# Reading a nanobody interface with a PCI domain-containing protein

The target is a PCI domain-containing protein from the yeast Meyerozyma, possibly just one domain of it. Its binding site lies mostly in the helices and loops near the N-terminus.

Target sequence: MSVNTLLGDPDRVNYKPYLACDGSEQEKNTIELFAFGDYCHYQKYRENYIDLDPESWLKLIKLTALTNASKYEGTTVSQEEFCREITPALAIFQEKTNRAMHVDQLFIELVDQGWVELKLNDASKSVRVENVIALRDAYSGEELRVLHRDDVVDKDVQLATEKIRQWSKKLTTS

Starting nanobody: QVQLVESGGGLVQVGGSLRLSCVVSGSIFSLGIMGWYRQAPGKRREMVADIFSGGRTFYAGSVKGRFTISRDNAKKTSYLQMNNVKPEDTGVYYCRLLSETSYWGQGTQVTVSS

A model of the two together, with the target as the first chain:
């Protein structure tokens, strides 16, 4: 059974359980990518990963959109900002696979799959992220193969965590 | 043509055990990944356990150490042994076969009572 079958599985959002899967180095790296990464990491570290079949490729784009939805949950953002990485990824996907997938269709599929609740405003070209239902894996200190800690940890959360750690040390060193 | 039939669901007391079975019938190319998912009321269906064709197993964190998945390829059957069950284990349990495509069973109810 190929790793692409696991990766492209339409009903799978979470890949963290499979990090210990047997396979080639590139296959194990790609499972990590689908657990914690996005399309930009695929491009940045391309040679570390397997070739994705069309279903796995589209899945990674959808996971990238889900990460963005989580980032903007409870807010309204321009469609351009939401899709900055997604629009070029879809263009390359269409070119390489001869399968058209437009941003509006992507949003519809995410909502229909029950991953997110979104409100689209065509007049203002904005998206309201009302709720994120399907939660991607959270990095919680796993040993990383290709991704760096800065790739998987939100800088704002990292800075807040460091400040708390610094304050904790001051309280204990009187 | 391909059908998955779950059995073994029912009422179980907290801390008890239950064994679910799933039989695959019909013509399939391969048995692929056999798995179990569950859905509690008002929640999204979630992965519980997978067993790969080579026998390697994977579990959701919430059940690891308490549940065991196994398979009998000759009988085209997967099993989910549920030990030390908790109230949060209550839900409809679906078996799944991921082969050339995804096949789902109709589900079997598991209810954990005190």
């Amino acid at each position: 059974m190929s790793v692409n079958t696991l990766l492209g599985d339409p009903d799978r959002v979470n890949y963290k359980p499979y990090l210990a899967c047997d396979g080639s180095e590139q296959e194990k790296n790609t499972i990590e990518l689908f657990a914690f990464g996005d399309y930009c990491h695929y491009q940045k570290y391309r040679e570390n990963y397997i070739d994705l079949d069309p279903e796995s490729w589209l899945k990674l784009i959808k996971l990238t959109a889900l990460t963005n939805a989580s980032k903007y949950e409870g807010t309204t953002v321009s469609q351009e900002e939401f899709c900055r990485e997604i629009t070029p990824a879809l263009a390359i996907f269409q070119e390489k696979t001869n399968r058209a997938m437009h941003v509006d269709q992507l949003f519809i599929e995410l909502v229909d799959q029950g991953w997110v609740e979104l409100k689209l405003n065509d007049a203002s070209k904005s998206v309201r992220v009302e709720n994120v239902i399907a939660l991607r894996d959270a990095y919680s200190g796993e040993e990383l193969r290709v991704l760096h800690r800065d790739d998987v940890v939100d800088k704002d959360v990292q800075l807040a965590t460091e400040k708390i750690r610094q304050w904790s040390k001051k309280l204990t060193t009187s | 043509q391909v059908q998955l039939v779950e059995s073994g669901g029912g009422l179980v007391q907290v801390g008890g055990s239950l064994r679910l079975s799933c039989v695959v019938s019909g013509s399939i190319f391969s048995l692929g990944i056999m798995g179990w998912y569950r859905q509690a009321p008002g929640k999204r269906r979630e992965m519980v356990a997978d067993i790969f064709s080579g026998g390697r197993t994977f579990y959701a964190g919430s059940v690891k150490g308490r549940f065991t998945i196994s398979r009998d390829n000759a009988k085209k059957t997967s099993y989910l042994q549920m030990n030390n069950v908790k109230p949060e284990d209550t839900g409809v349990y679906y078996c799944r076969l991921l082969s050339e495509t995804s096949y789902w069973g109709q589900g079997t109810q598991v209810t954990v009572s005190s």

Numbering runs sequentially along each chain, not by an antibody scheme. The site includes a charged loop (Asp9, Pro10, Asp11, Arg12), a largely nonpolar patch (Met1, Thr5, Leu6, Pro17, Tyr18, Cys21), and Ile133 and Ala134.

Every structure and binding verdict here is computed, not measured. Each trial mutates the incumbent, the best design so far, and is compared with it.

## 1. Phe52 to Tyr

The binder's Phe52, in CDR2, rests against target Met1 and Tyr18. Does changing it to Tyr do anything to binding?

Yes, predicted binding weakens sharply, and the starting design stays. The variant cannot be placed reliably on the target. The added hydroxyl may lack room or a hydrogen-bond partner in this greasy spot.

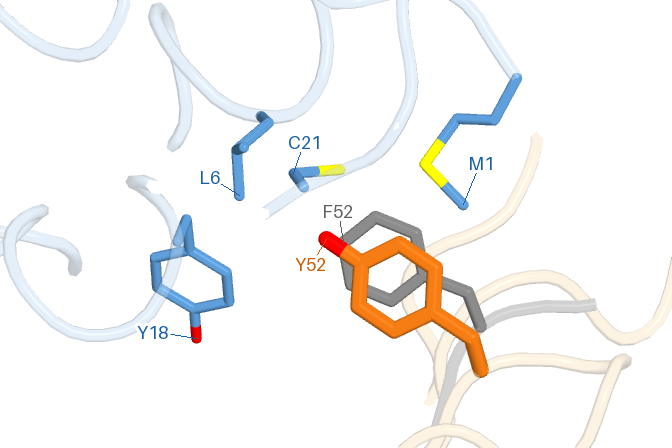
Phe52 to Tyr beside target Met1, Leu6, Tyr18 and Cys21, with the old side chain gray, the new one orange and target residues blue. The close-ups each come from a single predicted structure, whose polar contacts are dashed; the text goes by what most predictions agree on, which may be fewer bonds.

## 2. Arg96 to Phe

In CDR3, Arg96 forms salt bridges with target Asp9 and Asp11, but also lies near the like-charged Arg12. Does Phe improve complementarity?

No, modelled binding is far worse, and Arg stays. No dependable complex emerges. Pairing with the aspartates probably matters more than any repulsion from Arg12.

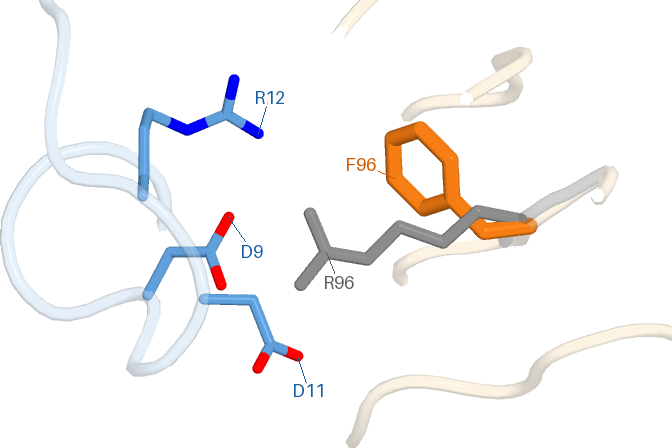
Arg96 to Phe, laid onto the incumbent's pose, with target Asp9, Asp11 and Arg12.

## 3. Arg96 to Ser

With small, polar Ser replacing the arginine that pairs with target Asp9 and Asp11, does the binder hold on more or less tightly?

Much less tightly, the prediction suggests, so Arg remains. The binding arrangement is again uncertain. Bulk alone seems not to have been the trouble with Phe, since both replacements remove the positive charge.

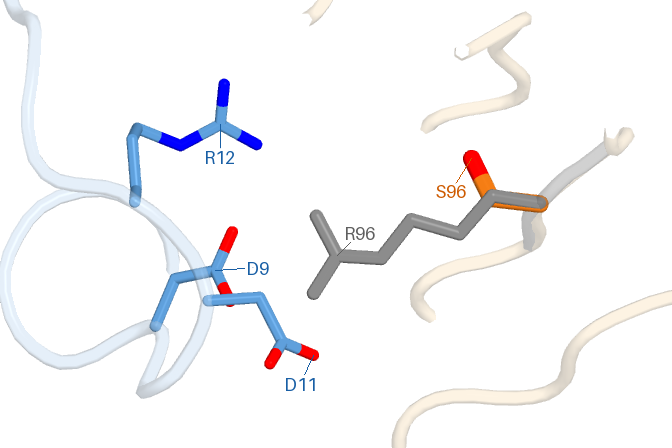
Arg96 to Ser, laid onto the incumbent's pose, with target Asp9, Asp11 and Arg12.

## 4. Phe58 to Leu

CDR2's Phe58 lies against target Tyr18 and Cys21. Is Leu tolerated without loss of affinity?

No, predicted affinity falls steeply, and Phe is kept. The variant finds no convincing fit. Leu is hydrophobic too, but may be unable to reproduce the ring's broad, flat face.

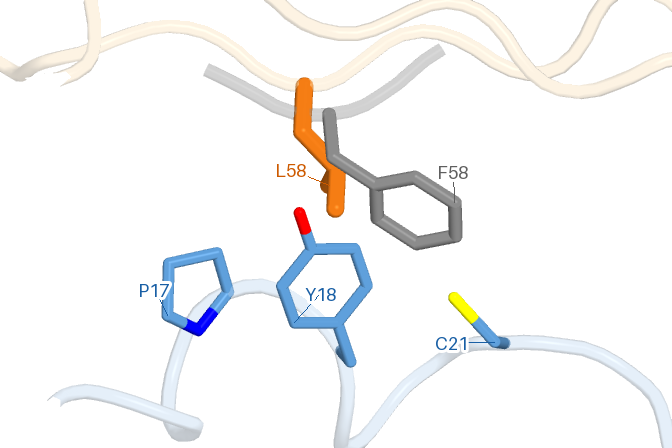
Phe58 to Leu near target Pro17, Tyr18 and Cys21.

## 5. Phe52 to His

Does putting His in place of Phe52, the ring against target Met1 and Tyr18, damage the interface?

Yes, binding is expected to suffer badly, and the starting design stands. There is no trustworthy complex to inspect. His and Tyr both add polarity, which suggests this spot prefers a nonpolar ring.

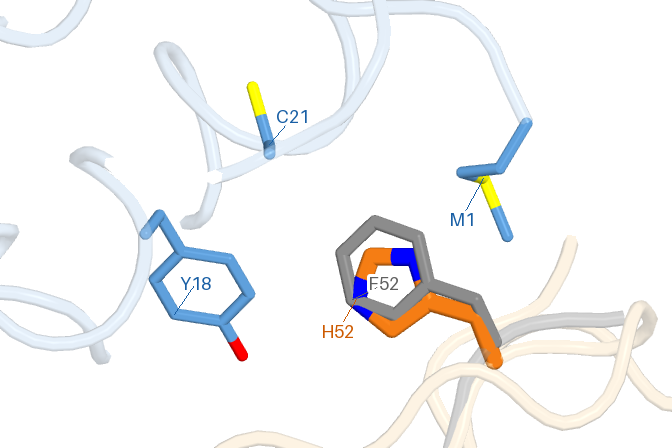
Phe52 to His near target Met1, Tyr18 and Cys21.

## 6. Ser102 to Pro

Ser102, in CDR3, only grazes target Asp11. Does Pro make this a better or a worse binder?

A better one, as predicted, and it becomes the incumbent. Pro102 settles against target Pro10. Elsewhere, binder Arg96 gains packing with Asp11, and Arg44 hydrogen-bonds to target Asn14. Proline plausibly offers a compact nonpolar surface while stiffening CDR3.

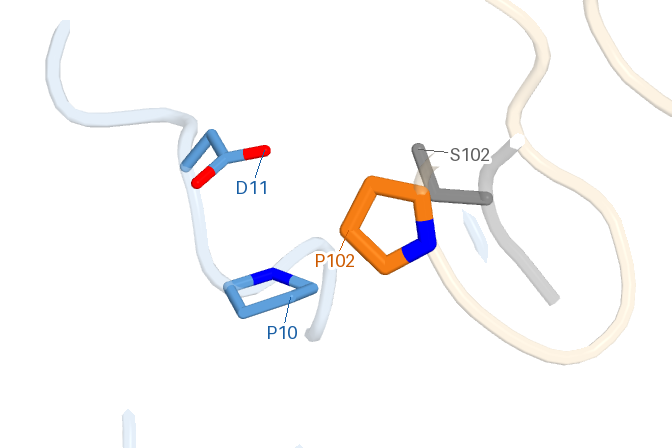
Ser102 to Pro beside target Pro10 and Asp11.

## 7. Ile33 to Val

CDR1's Ile33 touches target Met1. Does trimming it to Val affect binding?

Yes, computed binding weakens, so Ile stays. Val still touches Met1, and the contacts alone do not explain the loss. The shorter side chain may simply fill the space less well.

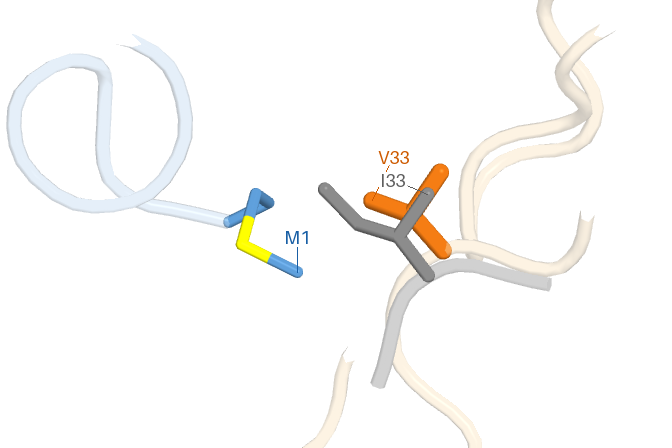
Ile33 to Val beside target Met1.

## 8. Arg56 to Ile

In the incumbent, CDR2's Arg56 leans on target Asp22. Does Ile improve the fit?

No, predicted binding is about the same, and the incumbent is retained. Ile makes no lasting contact with the target, so the contact with Asp22 appears dispensable.

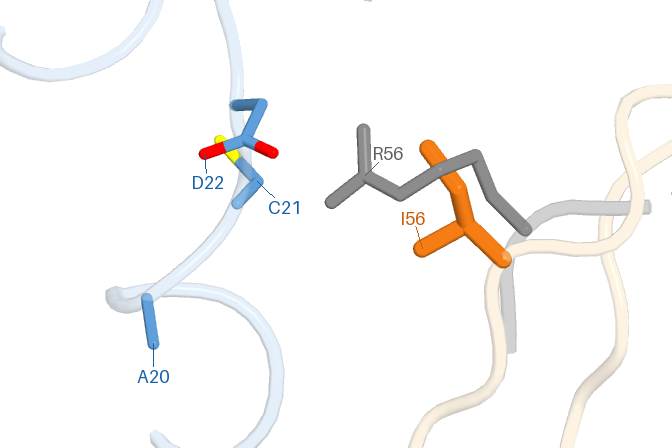
Arg56 to Ile near target Ala20, Cys21 and Asp22.

## 9. Pro102 to Leu

Binder Pro102 sits against target Pro10. With Leu there, is binding tighter or looser?

Looser in the model, so Pro stays. Leu reaches both Pro10 and Asp11, and binder Phe52 picks up target Leu6. However, binder Arg96 and Trp104 lose their packing against Asp11, and Arg44 loses its bond to Asn14. The larger, more flexible residue may unsettle its neighbours.

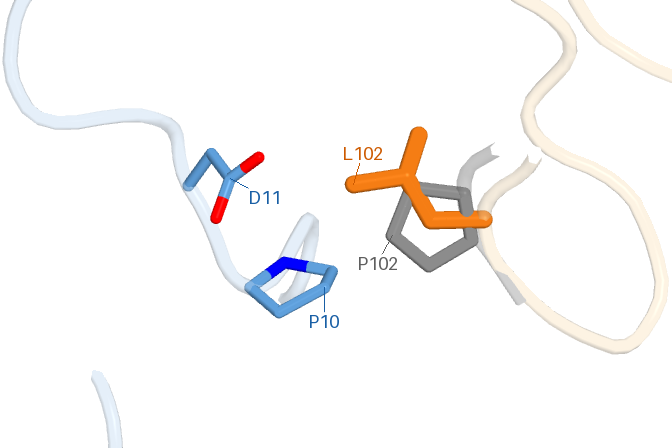
Pro102 to Leu beside target Pro10 and Asp11.

## 10. Phe58 to Gly

Can Phe58, which covers target Tyr18 and Cys21, become Gly without costing affinity?

No, predicted affinity drops, and Phe remains. Gly merely brushes Pro17 and Tyr18, and binder Arg44 loses its bond to Asn14. Removing the side chain probably leaves the hydrophobic patch uncovered.

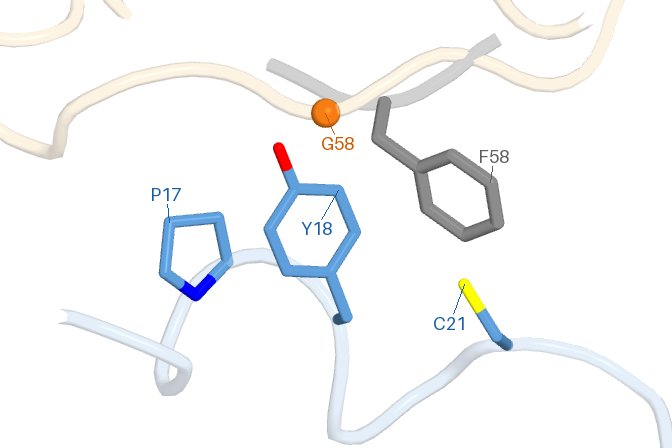
Phe58 to Gly near target Pro17, Tyr18 and Cys21.

## 11. Tyr59 to Ile

CDR2's Tyr59 makes only glancing contact with target Pro17. Does Ile harm the interface?

Yes, binding is predicted to suffer, and Tyr is kept. Ile has no steady target partner. Binder Ile33 trades Met1 for Leu6, Phe52 also meets Leu6, and Arg44 loses Asn14 and Ala134. Such scattered changes suggest that Tyr59 helps position other parts of the binder.

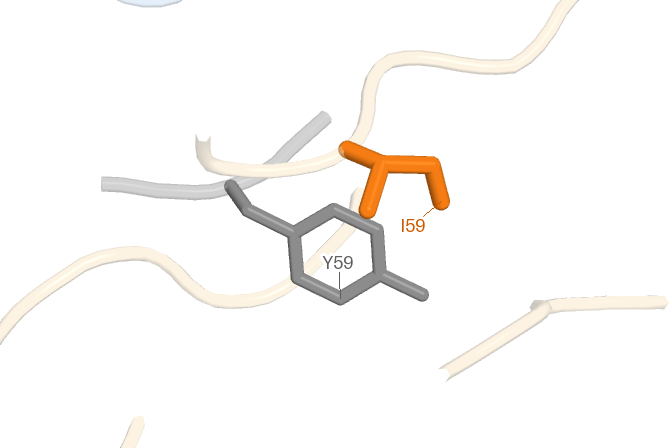
Tyr59 to Ile, with no target residue close enough to be drawn.

## 12. Leu98 to Thr

CDR3's Leu98 presses against target Asp9. Does Thr make a better or a worse binder?

A worse one, by the prediction, so Leu stays. Thr only skims Thr5, Asp9 and Arg12. It is probably too short to pack as Leu does.

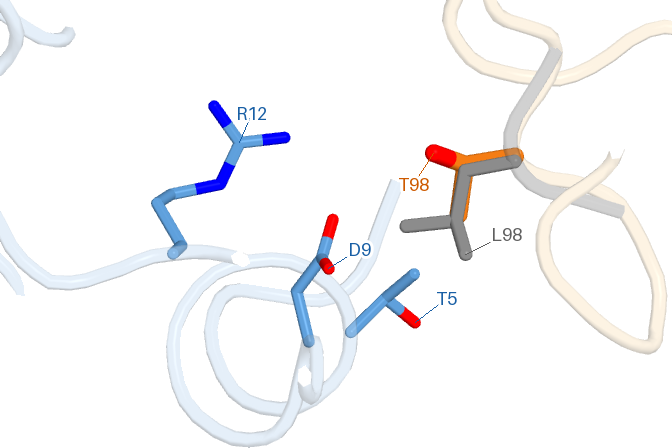
Leu98 to Thr near target Thr5, Asp9 and Arg12.

## 13. Leu98 to Ser

Does swapping Leu98, with its contact to target Asp9, for Ser change binding?

Yes, modelled binding weakens greatly, and Leu is retained. No reliable arrangement is found. The decline from Leu to Thr to Ser suggests that nonpolar bulk matters here, even beside an aspartate.

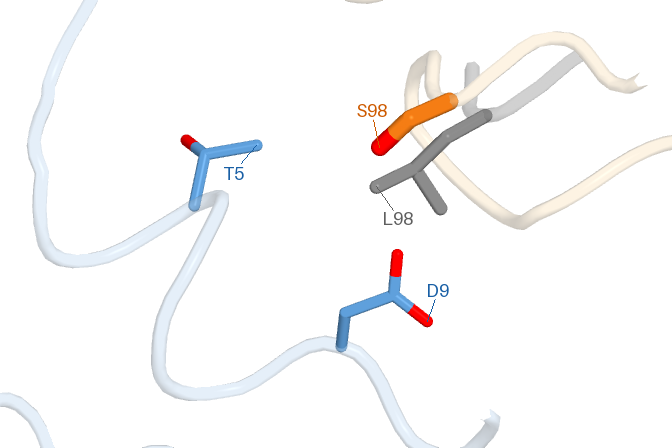
Leu98 to Ser near target Thr5 and Asp9.

## 14. Asp50 to Leu

CDR2's Asp50 forms a salt bridge with target Arg12 and a hydrogen bond with Tyr18. Does Leu improve complementarity?

No, predicted binding is far worse, and Asp stays. The complex becomes uncertain. Leu is similar in size but can make neither interaction, probably leaving the target's polar groups unsatisfied.

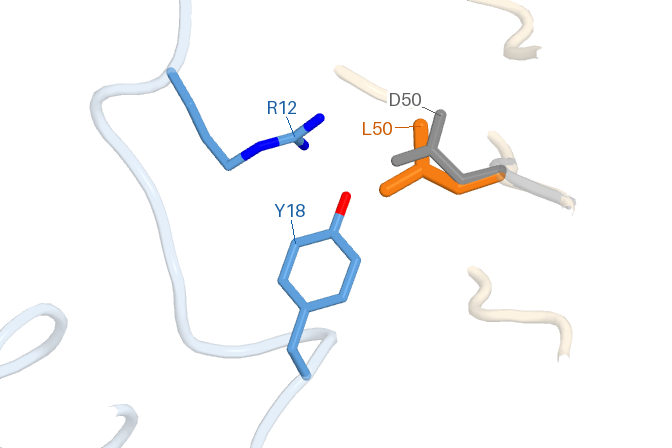
Asp50 to Leu, laid onto the incumbent's pose, with target Arg12 and Tyr18.

## 15. Phe58 to Ile

When Ile replaces the Phe58 ring on target Tyr18 and Cys21, does the binder grip more or less firmly?

Less firmly, the model indicates, so Phe remains. Ile contacts Pro17 and Tyr18, leaving Cys21 to binder Phe52, and Arg44 loses its bond to Asn14. Together with Leu and Gly, this points to a need for the ring's shape and reach.

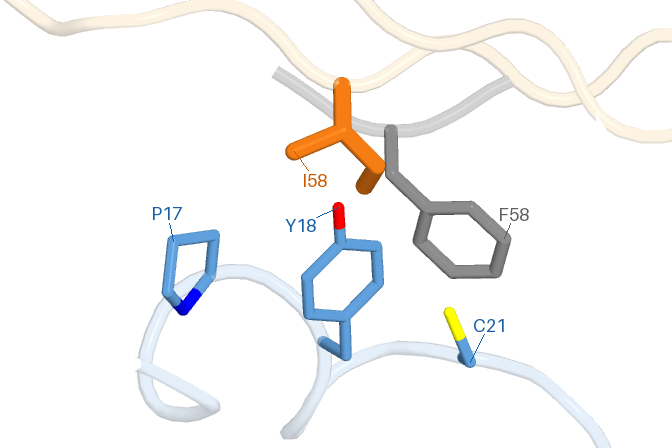
Phe58 to Ile beside target Pro17, Tyr18 and Cys21.

## 16. Arg96 to Tyr

Arg96 pairs with target Asp9 and Asp11 and also packs against the latter. Is Tyr tolerated?

No, much of the predicted affinity is lost, and Arg is kept. The variant has no credible placement. As with Ser, a hydroxyl apparently cannot stand in for a positive charge.

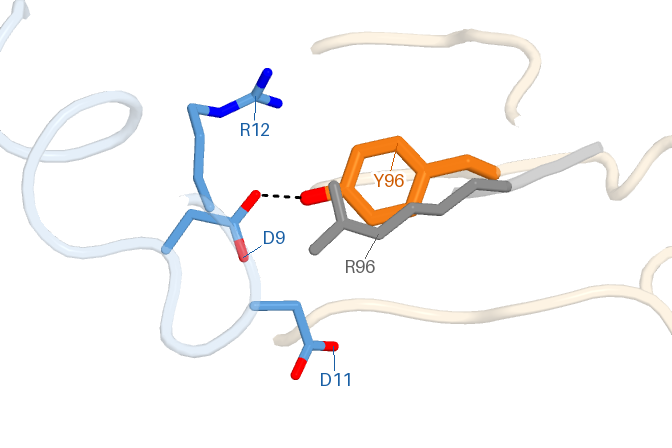
Arg96 to Tyr near target Asp9, Asp11 and Arg12.

## 17. Arg56 to Ser

Does replacing Arg56, which rests on target Asp22, with Ser damage the interface?

No, binding is predicted to benefit, and this becomes the incumbent. Like Ile, Ser makes no persistent target contact. Binder Phe52 gains Leu6, while Arg44 loses its bond to Asn14 and Trp104 its packing on Asp11. These contacts do not clearly explain the gain, though a small polar residue may let CDR2 settle better than Arg or Ile does.

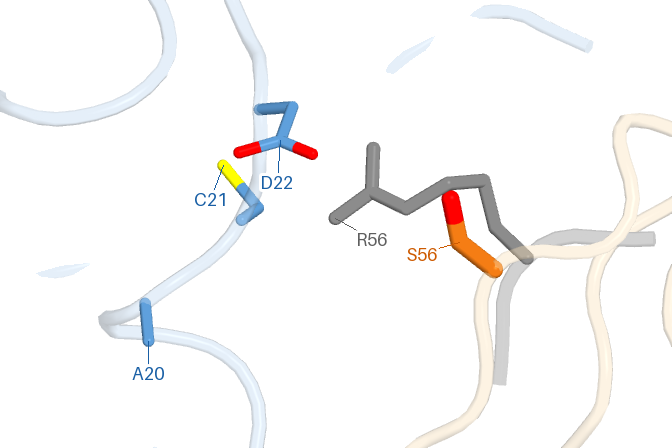
Arg56 to Ser near target Ala20, Cys21 and Asp22.

## What this target wants from a binder

The best design carries Ser102 to Pro and Arg56 to Ser. It is predicted to bind far better than the start, with moderate confidence in the modelled interface.

Final nanobody: QVQLVESGGGLVQVGGSLRLSCVVSGSIFSLGIMGWYRQAPGKRREMVADIFSGGSTFYAGSVKGRFTISRDNAKKTSYLQMNNVKPEDTGVYYCRLLSETPYWGQGTQVTVSS

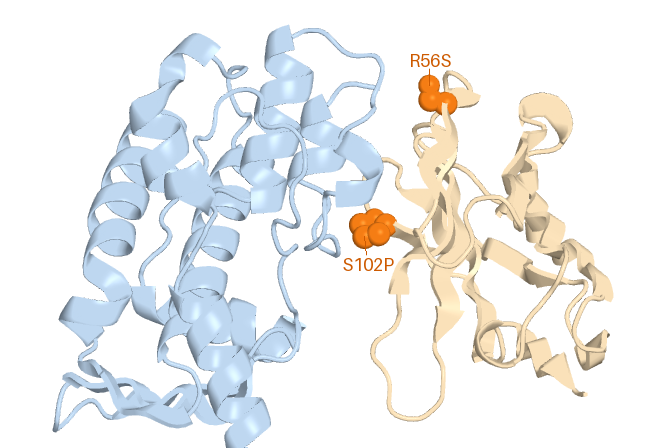
The whole final complex, with the target pale blue, the binder pale orange and the side chains that differ from the start as orange spheres.

The predictions favor matched charges at the target's charged loop: binder Arg96 facing Asp9 and Asp11, and binder Asp50 facing Arg12 and Tyr18. Around Tyr18 they favor nonpolar aromatic rings, with Phe52 also reaching Leu6 and Phe58 covering Cys21. Full-sized aliphatic side chains suit position 33 (Ile, against Met1) and position 98 (Leu, against Thr5 and Asp9). Compact Pro at 102 suits target Pro10, small polar Ser does best at 56, and Tyr59 is worth keeping despite its slight contact.

The binder's framework also takes part, though these positions are untested. Tyr37 hydrogen-bonds to target Arg12 and Trp104 to Asp11, while Met47 lies against Pro17 and Tyr18, and Arg44 against Ile133 and Ala134.

The predictions argue against neutralizing positions 50 or 96, adding polarity at 52, removing the ring at 58 or 59, shrinking 33 or 98, and enlarging 102.